# Nanobody edits against a U32 family peptidase C-terminal domain-containing protein

The target was the U32 family peptidase C-terminal domain-containing protein of Marinimicrobium alkaliphilum.

Target sequence: QQWVAEPVAEQGGWTEVDAKNGFAVGDRLTLLTPAGNHTFTPTALRDKTGQPIERAPGSGHRVQLQLPEGCEPSMALVVREL

Starting nanobody binder, numbered sequentially along the chain: EVQLVESGGGLVQAGGSLGLSCSASGLTSSPYIIGWYRQAPGKQREFVARILSSGTTAYADTVKGRFTISRDNAKNTVYLQMNSLKPEDTAVYYCSSLSLDTGGYWGQGTLVTVSS

The predicted pose of the binder on its target:
């Protein structure tokens, strides 16, 4: 596992994350929470302005992704499965 | 093994203030988050506040402006200052942690009762 993102906000069905390492549409990601973990594969990413992108740049960038239904990311970390 | 110990709970009148603390041990140097959830009788546990390792905070809408989460890195302790308390804030308050290395943990809980 590699730490790739940290959720910071929710808006309009999108979760804004602070990217820590690069990741892309199609990567196998896991949302870690105190209540359990949820593995998913993002089908869409957006940059901080809401424009579609295929890859999140590394550290220092805000990107948006969609989480599976039922996820609660108020206290969470995102990792990429290797 | 991660251990989280809450303290500071008690009985307080509406409009009053109360400070909670969470002493953490067993957390590694990996990135981690510490926060607070609460559970009122007959209700599901709900998010209250959390603080990232960067110091960035977030709050549930129901507590914004009244509660403040803070951290003392030297003591591995996280605090929840609760002001302008309402009877609806009555709950067992749980400290929680999440780290890449150890996953998620919960404290034993501390009861806060706000009387009208």

All structures and binding outcomes below were computed by a model, and none was measured.

Step 1. The binder received threonine in place of Ile33 (CDR1), which contacted target Met75, Ala76 and Leu77, and isoleucine in place of Leu100 (CDR3), which contacted target Trp3 and Leu77. Against the starting design, the first incumbent, the pair lost on predicted binding. Ile100 kept both partners, but the smaller, polar Thr33 reached only Met75, suggesting poorer coverage of this nonpolar patch.

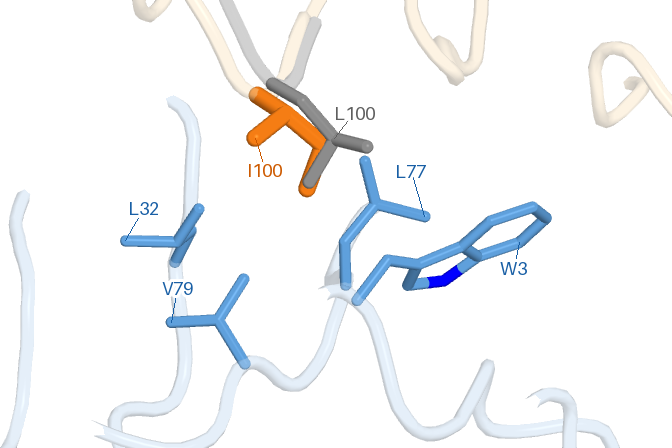
Isoleucine in place of Leu100 near target Trp3, Leu32, Leu77 and Val79, with the old side chain gray, the new orange and target residues blue. Only one of the repeated predictions is pictured each time, with dashes for its possible hydrogen bonds; the description keeps to bonds found in a majority of the models.

Step 2. Leucine was tried in place of Ile33, along with tyrosine in place of Ser96 (CDR3), which lay against target Met75. Given these edits, the model expected greatly diminished binding. No reliable pose emerged. The bulky tyrosine may have crowded the interface, although the edits were not separated.

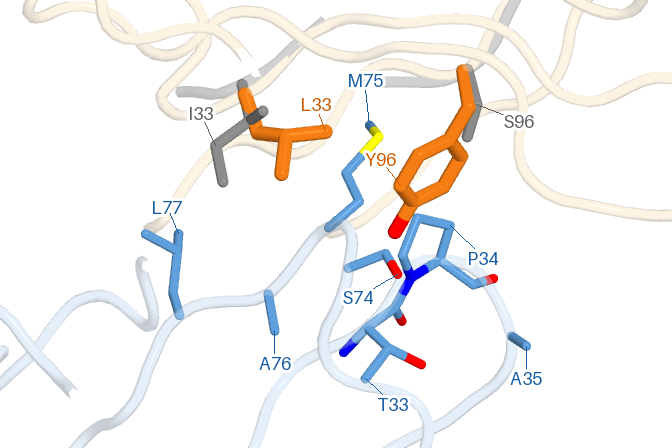
Leucine in place of Ile33 and tyrosine in place of Ser96, overlaid on the incumbent's pose near target Pro34, Met75 and Leu77.

Step 3. This variant carried glutamate in place of Gly35 (CDR1), which only grazed target Met75. Predicted affinity fell far below the incumbent's. The model could not place the binder with confidence, perhaps because a long, charged side chain fitted poorly beside the methionine.

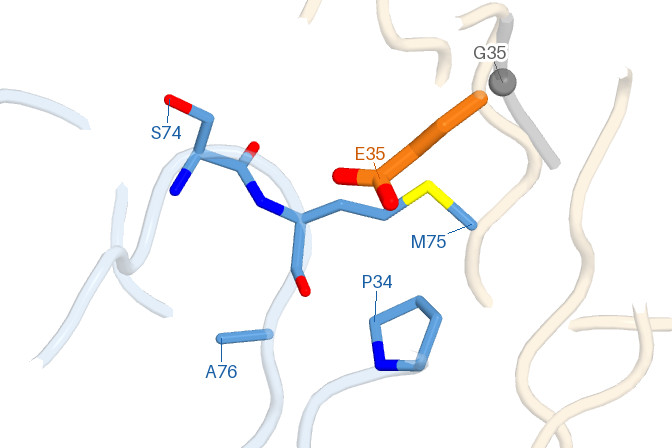
Glutamate in place of Gly35, overlaid on the incumbent's pose near target Pro34, Ser74, Met75 and Ala76.

Step 4. Aspartate was put in place of Leu52 (CDR2), which rested against target Glu6. The predicted result was a setback. Asp52 brought a negative charge close to Glu6, and the likely repulsion apparently outweighed a new salt bridge between binder Arg50 and that glutamate.

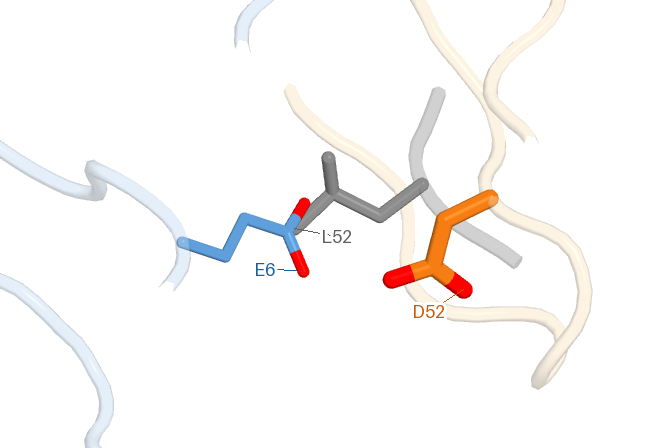
Aspartate in place of Leu52 beside target Glu6.

Step 5. The edits were valine in place of Leu100, which contacted target Trp3 and Leu77, and alanine in place of Gly104 (CDR3), which brushed target Pro34. Together they made the binder superior in modelled binding, and it became the incumbent. Val100 kept both contacts and added target Val79, while Ala104 settled against Pro34, as did binder Tyr37 and Ser96. Either edit may have improved the nonpolar fit.

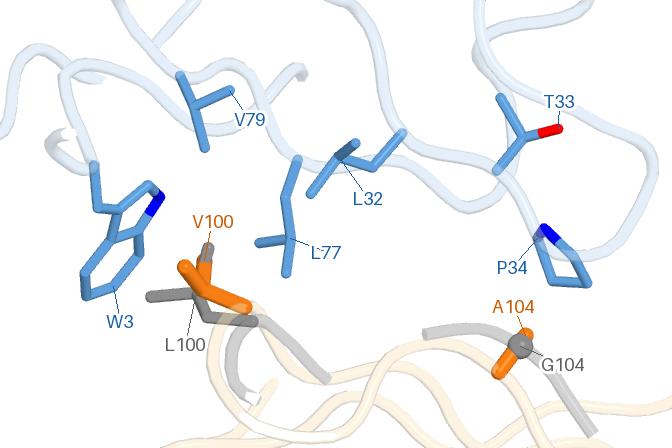
Valine in place of Leu100 and alanine in place of Gly104, near target Trp3, Pro34, Leu77 and Val79.

Step 6. Tyrosine was introduced in place of Pro31 (CDR1), which touched target Trp3. Against the incumbent, it won on predicted binding and was carried forward. Tyr31 retained Trp3 and reached target Glu6, with both packing and a hydrogen bond. An aromatic ring with a polar tip probably suited these unlike neighbours.

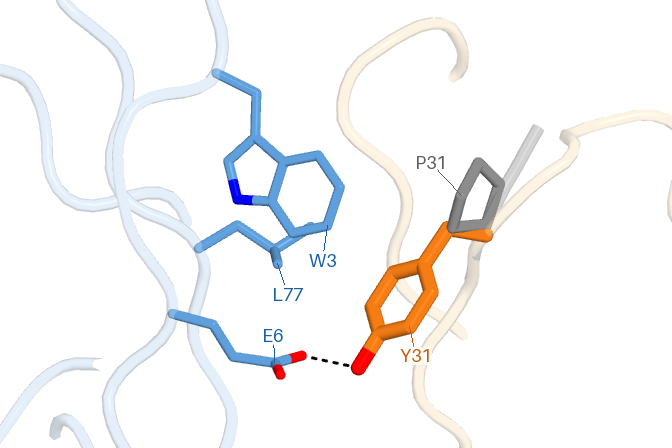
Tyrosine in place of Pro31 near target Trp3, Glu6 and Leu77.

Step 7. Asparagine in place of Gly35, at the edge of target Met75, was paired with alanine in place of Leu98 (CDR3), which spanned target Leu32, Thr33, Pro34, Met75, Ala76 and Leu77. The model expected much weaker binding and found no dependable pose. Losing the central leucine was a plausible cause, but so was adding a side chain at position 35, as in step 3.

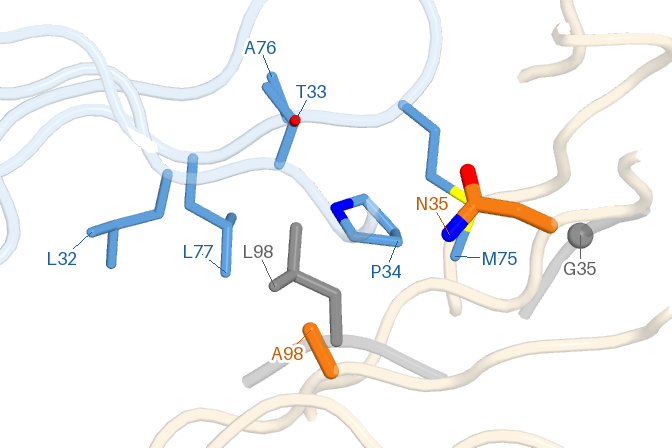
Alanine in place of Leu98 and asparagine in place of Gly35, overlaid on the incumbent's pose near target Leu32, Pro34, Met75 and Leu77.

Step 8. The binder carried valine in place of Tyr31, which contacted target Trp3 and hydrogen-bonded to Glu6. Computed affinity decreased sharply relative to the incumbent. Val31 kept only Trp3, presumably being too short to reach the glutamate and lacking a side-chain hydrogen-bond donor.

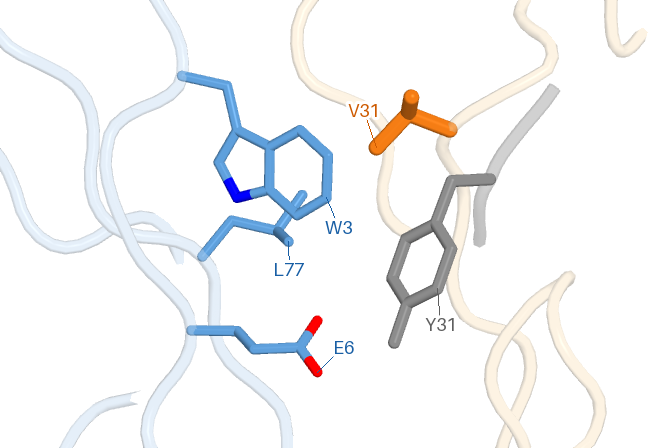
Valine in place of Tyr31 near target Trp3, Glu6 and Leu77.

Step 9. Histidine went in place of Arg50 (CDR2), which hydrogen-bonded to the backbone of target Ser74 and lay against Met75, and glycine in place of Ala104, which contacted target Pro34. The prediction was a major setback. His50 preserved both interactions, but Gly104 scarcely met Pro34, and binder Phe47 lost target Glu72 and Met75. Looser packing or the loss of arginine's charge could have contributed.

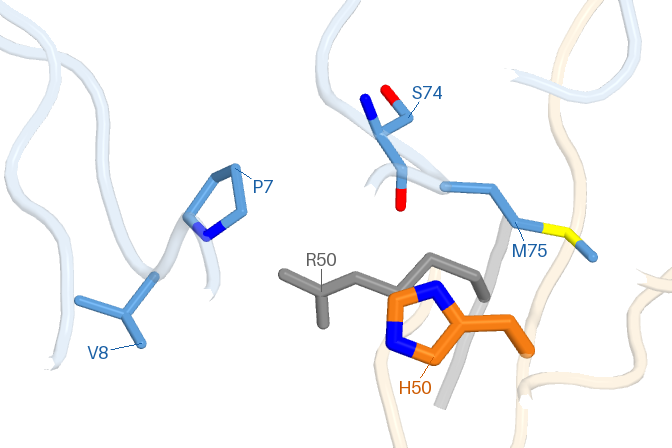
Histidine in place of Arg50 near target Pro7, Val8, Ser74 and Met75.

Step 10. Isoleucine was tested in place of Ser97 (CDR3), which made marginal contact with target Met75. In modelled binding, this left the binder inferior to the incumbent. Ile97 came no more firmly into contact, while binder Phe47 lost target Glu72 and Leu98 lost target Pro34. The effect was therefore probably indirect.

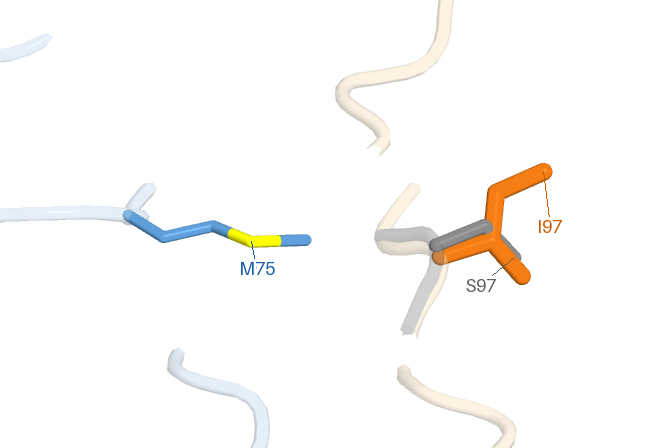
Isoleucine in place of Ser97 near target Met75.

Step 11. The sole edit was methionine in place of Arg50, the partner of target Ser74 and Met75. Against the incumbent, it lost heavily on predicted binding. Met50 still contacted Met75 but could not supply the hydrogen bond to the Ser74 backbone. Nonpolar contact alone thus appeared insufficient here.

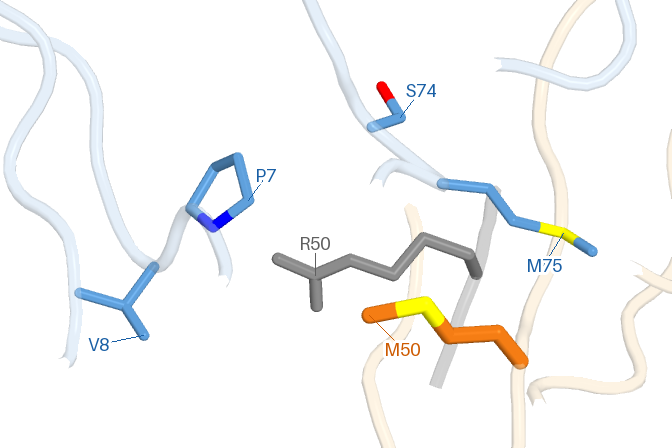
Methionine in place of Arg50 near target Pro7, Val8, Ser74 and Met75.

Step 12. Glycine in place of Arg50, which engaged target Ser74 and Met75, was combined with asparagine in place of Thr56 (CDR2), which had no persistent target contact. Given these edits, expected binding was severely diminished. Neither new residue held the target, and binder Ser53 replaced Tyr31 in hydrogen bonding to target Glu6. Removal of the arginine was the likelier cause, in line with step 11.

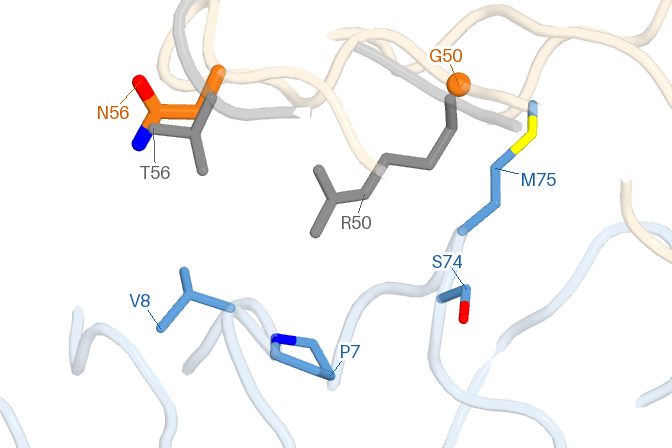
Glycine in place of Arg50 and asparagine in place of Thr56, with target Pro7, Val8, Ser74 and Met75.

Step 13. The variant had phenylalanine in place of Ile34 (CDR1), which skimmed target Met75, and leucine in place of Ala104, which lay against target Pro34. Its predicted affinity was far lower than the incumbent's. Neither larger residue gained a partner, while binder Phe47 lost target Glu72 and Met75, and Ser96 lost Pro34. Added bulk at either site may have disturbed the fit.

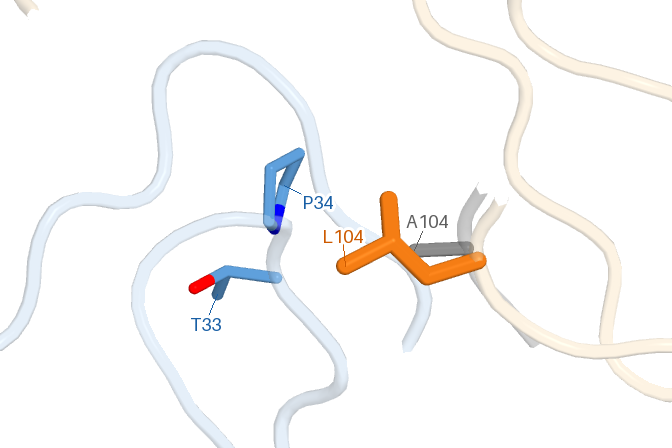
Leucine in place of Ala104 near target Thr33 and Pro34.

Step 14. Tryptophan was tried in place of Tyr31, which bridged target Trp3 and Glu6. The computed outcome was a setback, though a smaller one than with valine. Trp31 contacted Trp3 but lost Glu6, suggesting that a large ring could not substitute for tyrosine's well-placed hydroxyl.

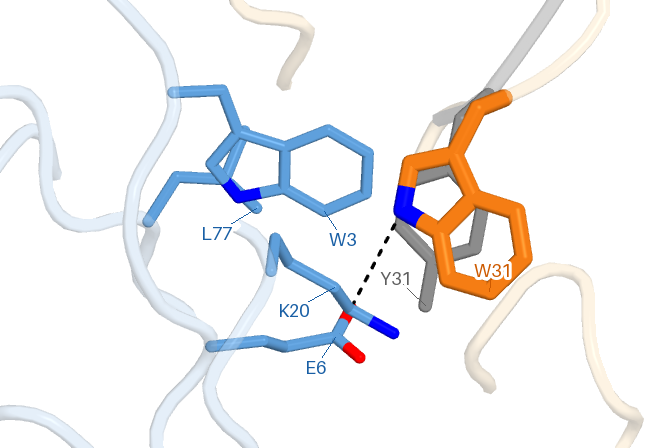
Tryptophan in place of Tyr31 near target Trp3, Glu6, Lys20 and Leu77.

Step 15. The binder received leucine in place of Ile33, then touching target Met75 and Leu77, and arginine in place of Leu52, which lay against target Glu6. The pair was predicted to bind better than the incumbent and replaced it. Leu33 added target Ala76, while Arg52 formed a salt bridge with Glu6 and a hydrogen bond to the backbone of target Pro7. Charge complementarity would fit step 4, although either edit may have contributed. Leucine's acceptance here also pointed to Tyr96 as the likelier problem in step 2.

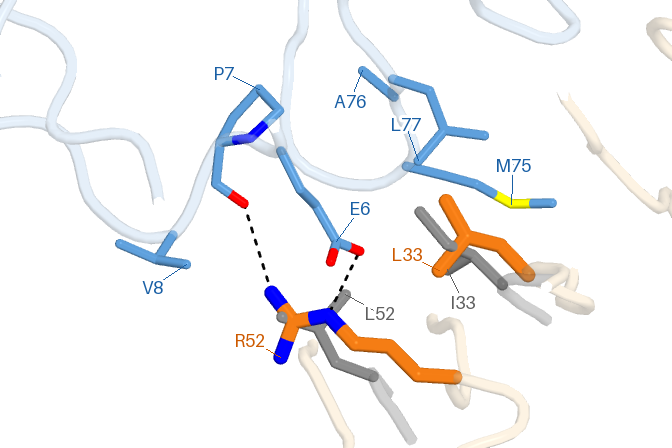
Leucine in place of Ile33 and arginine in place of Leu52, near target Glu6, Pro7, Met75, Ala76 and Leu77.

Step 16. The edits were aspartate in place of Ile34, at the fringe of target Met75, and glycine in place of Ser96, which contacted target Pro34. Against the incumbent, they lost by a wide margin on predicted binding. The binder adopted a different pose, with Asp34 against target Trp3 and near the like-charged Glu6, and Gly96 only grazing Trp3. Position 34 usually faces a nanobody's core, so a charge there may have distorted the binding surface.

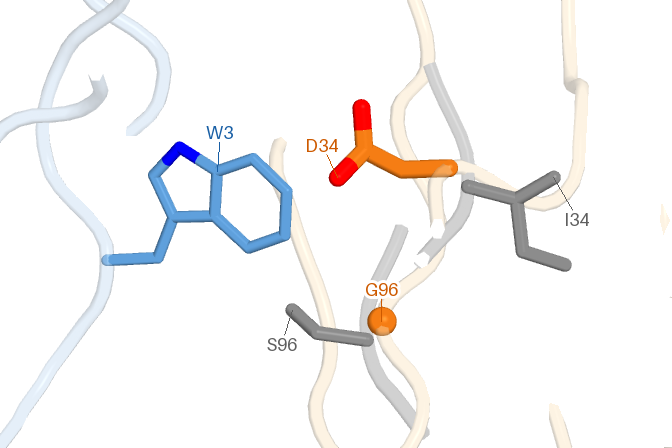
Aspartate in place of Ile34 and glycine in place of Ser96 near target Trp3, with the old binder overlaid on the new pose.

The best design overall came from step 15 and differed from the start by Tyr31, Leu33, Arg52, Val100 and Ala104. Its interface was modelled with confidence, and its predicted binding was far better than the starting design's.

Final sequence: EVQLVESGGGLVQAGGSLGLSCSASGLTSSYYLIGWYRQAPGKQREFVARIRSSGTTAYADTVKGRFTISRDNAKNTVYLQMNSLKPEDTAVYYCSSLSVDTGAYWGQGTLVTVSS

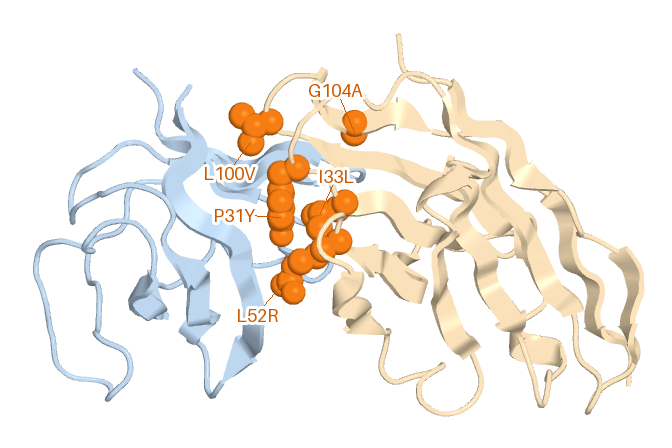
The final complex, with the target pale blue, the binder pale orange and side chains that differ from the start as orange spheres.

Overall, the predictions favored medium-sized aliphatic binder residues (Leu33, Leu98 and Val100) across target Met75, Ala76, Leu77 and Val79. Binder Phe47 covered target Glu72, Ser74 and Met75, while Tyr37, Ser96, Ala104 and Trp106 surrounded target Pro34. The polar sites favored hydrogen-bond donors with reach: binder Tyr31 at target Trp3 and Glu6, Arg52 at target Glu6 and the Pro7 backbone, and Arg50 at the target Ser74 backbone.

The predictions argued against negative charge near target Glu6, replacing binder Arg50 or Tyr31, adding a side chain at binder position 35, and isoleucine at 97. On the weaker evidence of paired edits, they also disfavored shrinking binder Leu98, a small polar residue at 33, replacing Ile34, and bulky side chains at 96 or 104.